Scientist: The target is the glycine cleavage system H protein from an unclassified Lentisphaerota bacterium, possibly just one domain of it. The binder is a nanobody, and both chains are numbered sequentially.

The target sequence is: MAKYYLKTHEWAKIEGDEATIGISAYAAKELGDITYVELPKEGADVIVGDPIGVVESVKAASDVYSPLSGTVTAVNRNLDDDPGIVSNSPEEKGWICKLENIDLDELEDLLTEEDYQKFLKTL

The starting nanobody is: QVQLQESGGGLVQAGGSLRLSCAASGRTFSLYFMGWFRKAPGKEREFVAAINLIVGKTYYADSVKGRFAFSRDNAKNTVYLQMNSLKPEDTAVYYCVATNSFFIVPTNEESYNYWGQGTQVTVSS

Folding the sequences together gives this model.
Amino acid sequence: MAKYYLKTHEWAKIEGDEATIGISAYAAKELGDITYVELPKEGADVIVGDPIGVVESVKAASDVYSPLSGTVTAVNRNLDDDPGIVSNSPEEKGWICKLENIDLDELEDLLTEEDYQKFLKTL
Amino acid sequence: QVQLQESGGGLVQAGGSLRLSCAASGRTFSLYFMGWFRKAPGKEREFVAAINLIVGKTYYADSVKGRFAFSRDNAKNTVYLQMNSLKPEDTAVYYCVATNSFFIVPTNEESYNYWGQGTQVTVSS
């Protein structure tokens, strides 16, 4: 099980040909208290780099960009009632959606967790 | 630790064009946004345009849409603002801006922590 990141601060956790998608702890900290999440639609086909949702806080709103191409097979409906889960558990319970039929060749363009941590130190 | 240097301002007749340049130096690899604000006499400073350097998305004030266009030269850490169909209302000091923050409101001047010294653009009728 490996986790990869975009410079736009999304993560993808890979298990076989399935990926779980969310925003990093860094993004959650920088956004502050999340007040609203716009989830993607189940069944949608997405392309790597597409905006697939929105996270909003009292201070900003940001598109969520997909780290990978694939088909949205699940969304985290708990975020409809409690978007604060993203603030409190961004890299675990605060997942946004799951993709299947992912293209594993696209992982080459993502940051490993180690490279993402190095990237964060440059900010 | 980022310095911004504007150039390309000047005097031009209405309907004319100018191309502003902003060269960034120092710790530029961490920049997420660059953009432009302007200050006209008697008016508050206002947003003109911005670009997200990572995803390439551009933002324009309504008053300049269709007339102004961004481009960039990543090898030189330089962004350009092509200003066409200039009007006397475009007369202002234009400031290049930048930030290393990703989660910003691009149209809000408080989002930007690096500012150039400004270049004067004067559009005569």

What does the site look like?

Colleague: On the target, it takes in helical residues Tyr26, Ala27, Glu30, Leu31 and Phe119, strand residues Leu6, His9, Ala60 to Asp63 and Tyr65, and loop residues Lys7, Thr8 and Gly49 to Pro51. All structures and binding outcomes here are computational estimates, and none has been measured. The starting nanobody, our first baseline, has no reliably predicted placement on the target.

Scientist: What does Y32E do in the nanobody's CDR1?

Colleague: It is predicted to bind worse. The mutation trades an aromatic ring for a negative charge, but neither version docks convincingly, so contacts cannot explain the difference. Tyr32 stays.

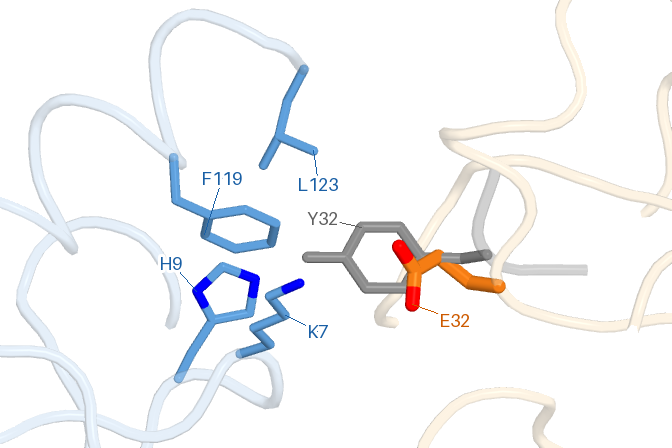
Y32E near target Lys7, His9, Phe119 and Leu123, with the old side chain gray, the new one orange and target residues blue. In every panel, a dashed line is a polar contact in that particular model; the text follows the consensus of the predictions, so the two can differ.

Scientist: And V55I, in CDR2?

Colleague: That is predicted to be harmless, with no real gain. The slightly larger isoleucine rests against the target's Tyr65, whereas the valine version has no dependable pose to compare. The baseline keeps Val55.

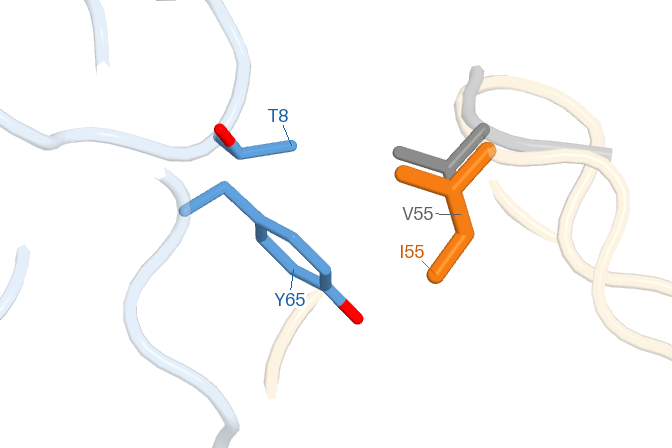
V55I with target Thr8 and Tyr65.

Scientist: How about F102H, in CDR3?

Colleague: It is expected to reduce affinity. Histidine is smaller and more polar than phenylalanine, so lost hydrophobic surface may be the cause. With both placements uncertain, that is only a guess. Phe102 remains.

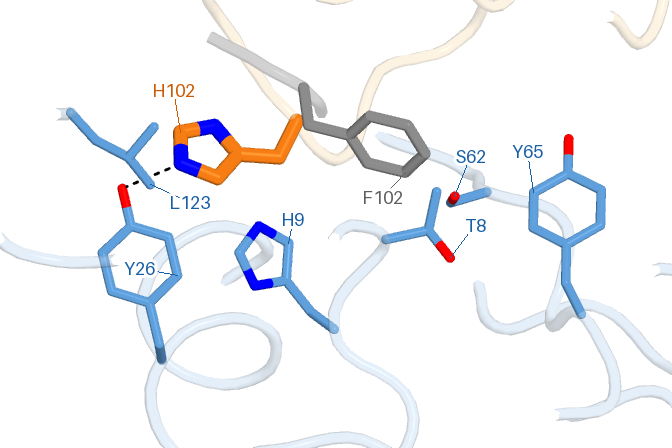
F102H with target residues including Thr8, His9 and Tyr26.

Scientist: What happens with N52Q, in CDR2?

Colleague: This variant is predicted to bind better and becomes the baseline. The nanobody now takes up a recognizable position, with Gln52 just brushing the target's Thr8. Glutamine keeps the amide and reaches one carbon farther, which may help, though so faint a contact hardly explains the gain.

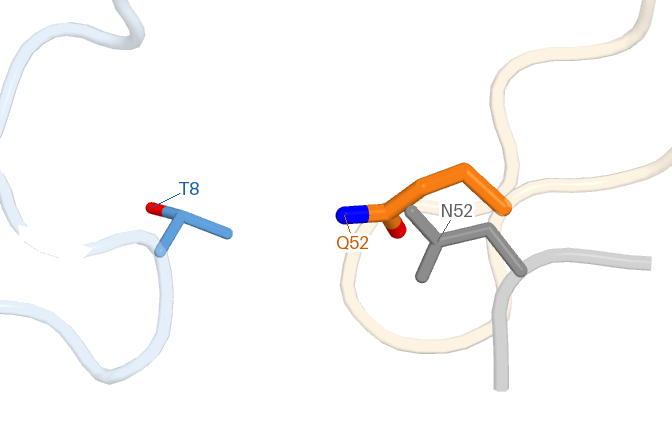
N52Q with target Thr8.

Scientist: With Gln52 in place, what about T107S in CDR3?

Colleague: It is computed to be neutral. Neither threonine nor serine makes lasting contact with the target, so removing a methyl group here probably matters little. Thr107 is retained.

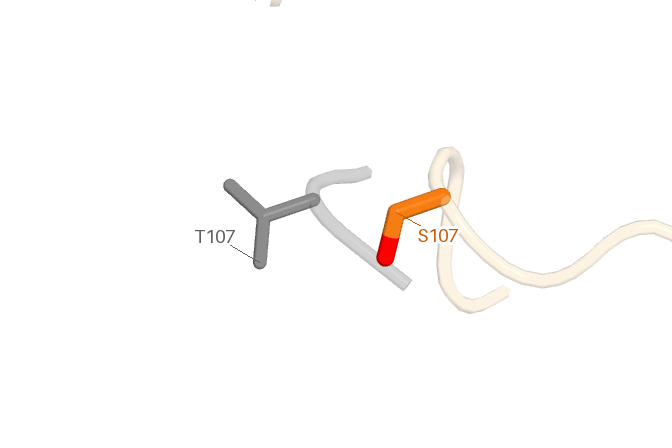
T107S, with no target residue near enough to draw.

Scientist: And V105P, in the same loop?

Colleague: That mutation is predicted to be harmful. Val105 only grazes the target's Lys59, yet with proline the whole placement becomes uncertain. Proline restricts the backbone and removes its amide hydrogen, so it may disturb the shape of CDR3. Val105 stays.

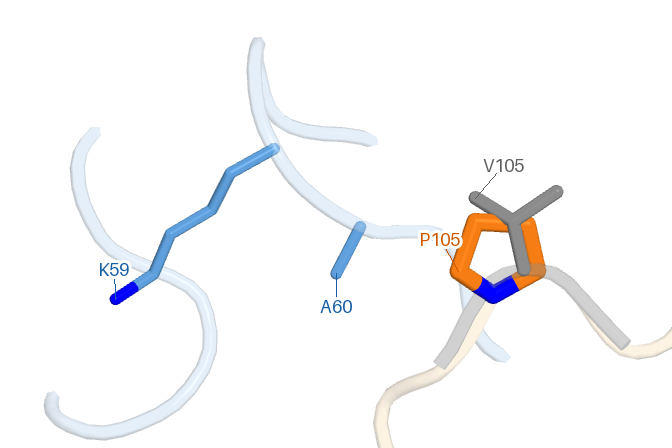
V105P with target Lys59 and Ala60.

Scientist: What does K57H do in CDR2?

Colleague: It is expected to enhance affinity, and it joins Gln52 in the baseline. Lys57 forms a salt bridge with the target's Asp63, while His57 lies against Pro51 instead, and the nanobody shifts. Its Gln52 now meets target Tyr65, Ile54 meets Lys7, and Val55 meets Gly49. Meanwhile, its Tyr32 leaves target Leu123 and Phe103 leaves His9.

Scientist: Why would giving up a salt bridge help?

Colleague: Exposed salt bridges often contribute little because water competes for both charges, and a flat ring suits the face of a proline. The benefit may also come from the closer seating of CDR2 as a whole.

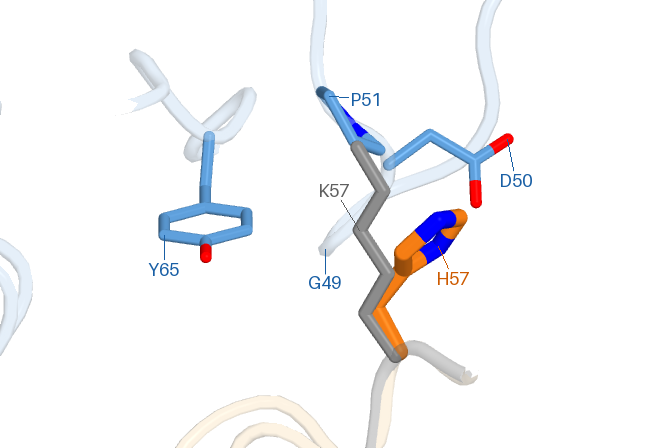
K57H with target Gly49, Asp50, Pro51 and Tyr65, the old binder laid onto the new pose.

Scientist: How does F103I fare in CDR3?

Colleague: It is predicted to bind about as well as the baseline. Phe103 lies against target Ala27, Glu30, Leu31 and Ser62, while isoleucine keeps Glu30 and Leu31 and picks up Ala60. The nanobody's Phe102 moves from target Thr8 to Tyr26, and its Tyr32 gains contact with Thr8 and a hydrogen bond to the Lys7 backbone. Gains and losses seem to cancel, so Phe103 stays.

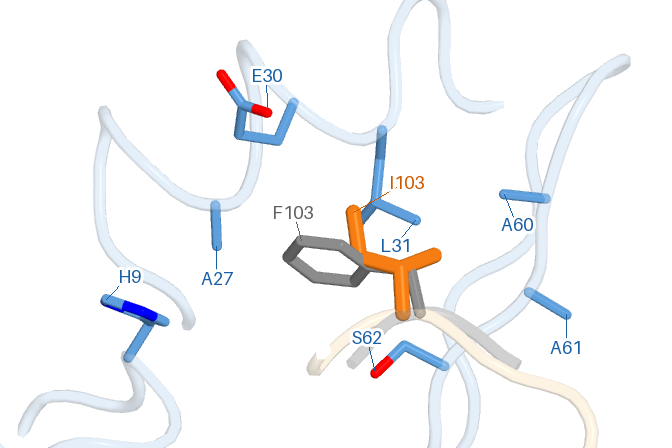
F103I with target residues including Ala27, Glu30, Leu31, Ala60 and Ser62.

Scientist: And F102W, next door?

Colleague: It is predicted to bind far better and enters the baseline. Phe102 touches target Thr8 and His9, whereas tryptophan keeps His9 and extends to Ala27, Glu30 and Leu31. The nanobody's Phe103 gives up target Ala27 and Ser62 for Ala60, and its Tyr32 gains the Lys7 backbone hydrogen bond and the Thr8 contact.

Scientist: Which of those changes matters most?

Colleague: Probably the broad indole ring bridging the target's strand and helix, since the same Tyr32 contacts appear with F103I without a net benefit. A preference for a large, mostly nonpolar ring also fits the earlier histidine result.

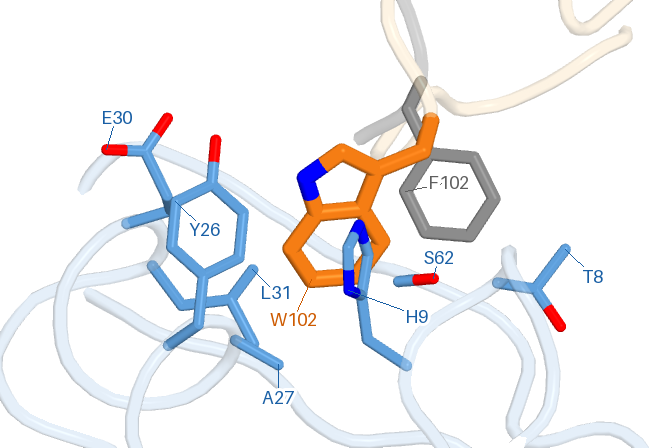
F102W with target residues including Thr8, His9, Ala27, Glu30 and Leu31.

Scientist: What about N113Q, farther along CDR3?

Colleague: The computed affinity is essentially unchanged. Neither amide engages the target consistently, so the extra length appears to have nothing to reach. The baseline keeps Asn113.

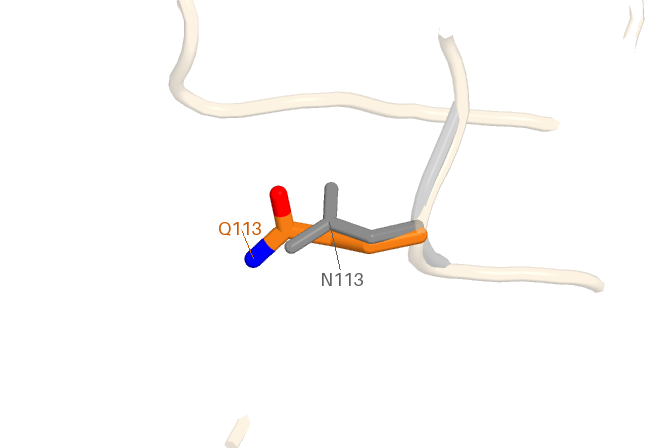
N113Q, with no target residue close enough to show.

Scientist: What comes of I54L, in CDR2?

Colleague: It is computed to be unfavorable. Leucine touches target Lys7 and Thr8 just as isoleucine does, but the nanobody's Tyr32 loses its hold on both, including the backbone hydrogen bond. Moving the side chain's branch point may alter how this target loop sits against CDR1. Ile54 stays.

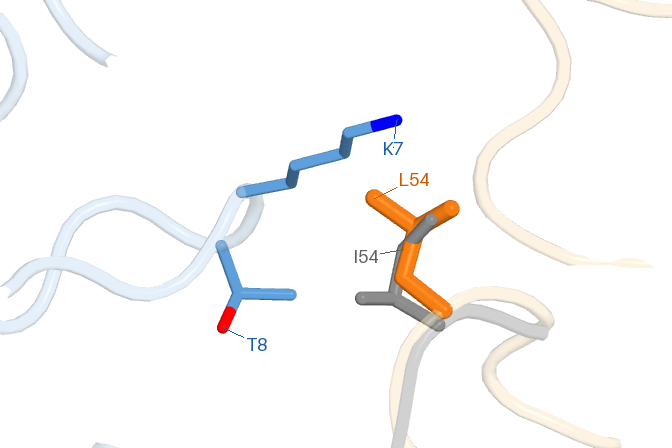
I54L with target Lys7 and Thr8.

Scientist: And F33D, in CDR1?

Colleague: That variant is predicted to bind much worse. Phe33 makes only glancing contact with the target's Tyr65, but with aspartate the nanobody no longer docks reliably. That small contact alone doesn't explain it. The ring may support the neighboring loops, or a negative charge may be unwelcome near target Asp63. Phe33 is kept.

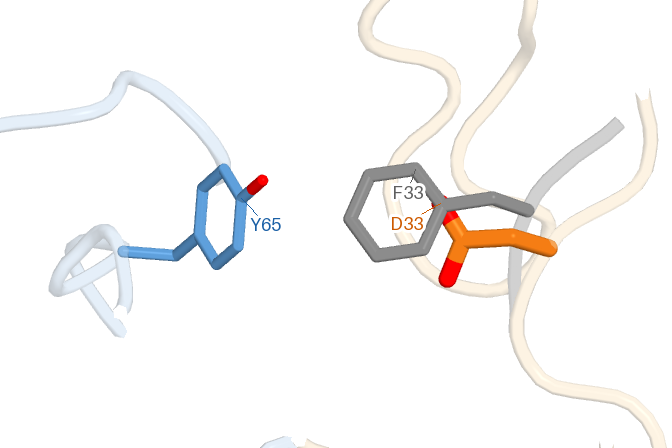
F33D with target Tyr65.

Scientist: What does F103V do in CDR3?

Colleague: It is expected to reduce affinity sharply. Phe103 covers target Glu30, Leu31 and Ala60, while valine keeps Leu31 and Ala60 and exchanges Glu30 for Ala61. Valine may be too short to fill the space. Isoleucine does reach Glu30 and is tolerated, although that is beside Phe102, so the comparison is imperfect. Phe103 remains.

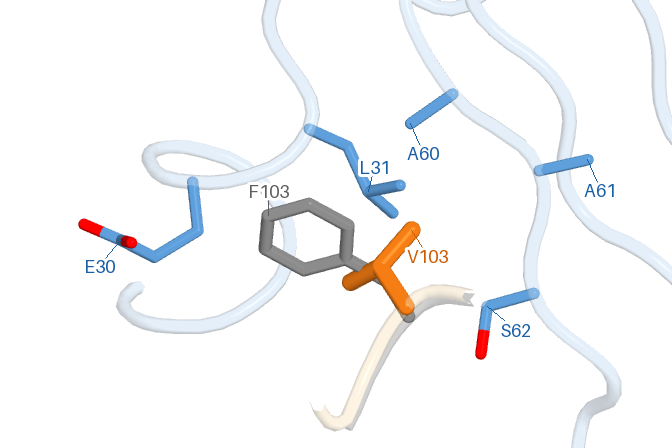
F103V with target Glu30, Leu31, Ala60, Ala61 and Ser62.

Scientist: How about Y59K, in CDR2?

Colleague: It is predicted to be very harmful. Tyr59 hydrogen-bonds to target Asp63 and Tyr65, whereas lysine finds no stable partner, despite the acidic Asp63. The nanobody's His57 gains contact with Tyr65, apparently too little to compensate. A rigid ring probably positions its hydroxyl in a way that a flexible charged chain cannot imitate. Tyr59 stays.

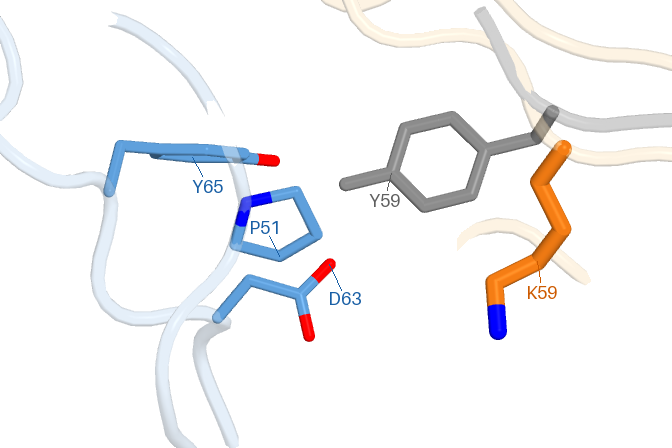
Y59K with target Pro51, Asp63 and Tyr65.

Scientist: And Q52Y, in the same loop?

Colleague: It is computed to be strongly unfavorable. Gln52 sits against the target's Tyr65, and with tyrosine in its place no trustworthy pose emerges. The ring may be too bulky for a position where asparagine seems too short. Gln52 is retained.

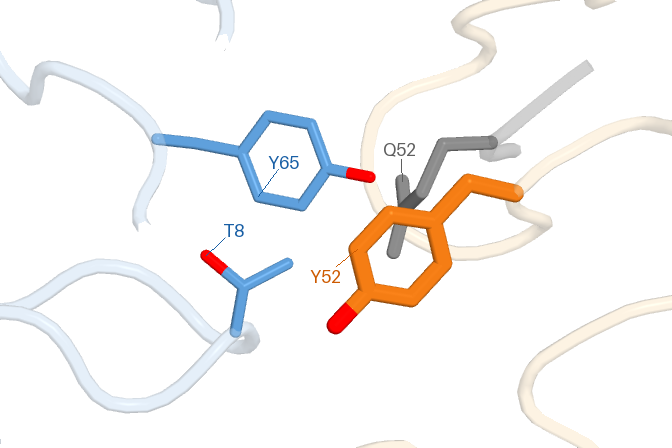
Q52Y with target Thr8 and Tyr65.

Scientist: Which design comes out best overall?

Colleague: The one carrying N52Q, K57H and F102W. It is predicted to bind far better than the start, although confidence in its modelled interface is only moderate.

Its sequence is: QVQLQESGGGLVQAGGSLRLSCAASGRTFSLYFMGWFRKAPGKEREFVAAIQLIVGHTYYADSVKGRFAFSRDNAKNTVYLQMNSLKPEDTAVYYCVATNSWFIVPTNEESYNYWGQGTQVTVSS

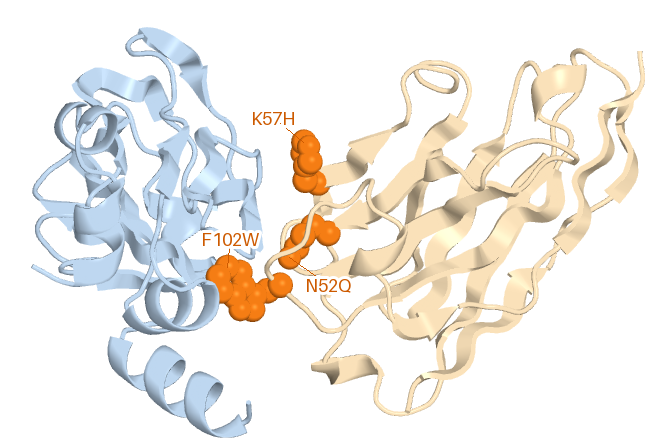
The whole final complex, with the target pale blue, the binder pale orange and side chains that differ from the start as orange spheres.

Scientist: So what does this target want from a binder?

Colleague: In CDR3, the predictions favor large hydrophobic side chains over the target's helical patch: tryptophan at 102, spanning His9, Ala27, Glu30 and Leu31, and phenylalanine at 103, covering Glu30, Leu31 and Ala60.

In CDR2, they favor a medium-length glutamine at 52 against target Tyr65, histidine at 57 against Pro51, and tyrosine at 59 for hydrogen bonds to Asp63 and Tyr65. Compact branched residues complete that surface, with Ile54 on target Lys7 and Thr8, and Val55 on Leu6, Gly49 and Tyr65. In CDR1, they favor keeping Tyr32, which hydrogen-bonds to the target's Lys7 backbone, and the aromatic Phe33.

Scientist: And what should a designer avoid?

Colleague: The predictions argue against replacing the nanobody's rings at 32, 33 or 59 with charged residues, and against histidine at 102 or valine at 103. They also disfavor tyrosine at 52, leucine at 54 and proline at 105. Conservative changes at 107 and 113 make little computed difference, so the favored route is well-fitted packing and well-placed hydrogen bonds where the loops meet the target.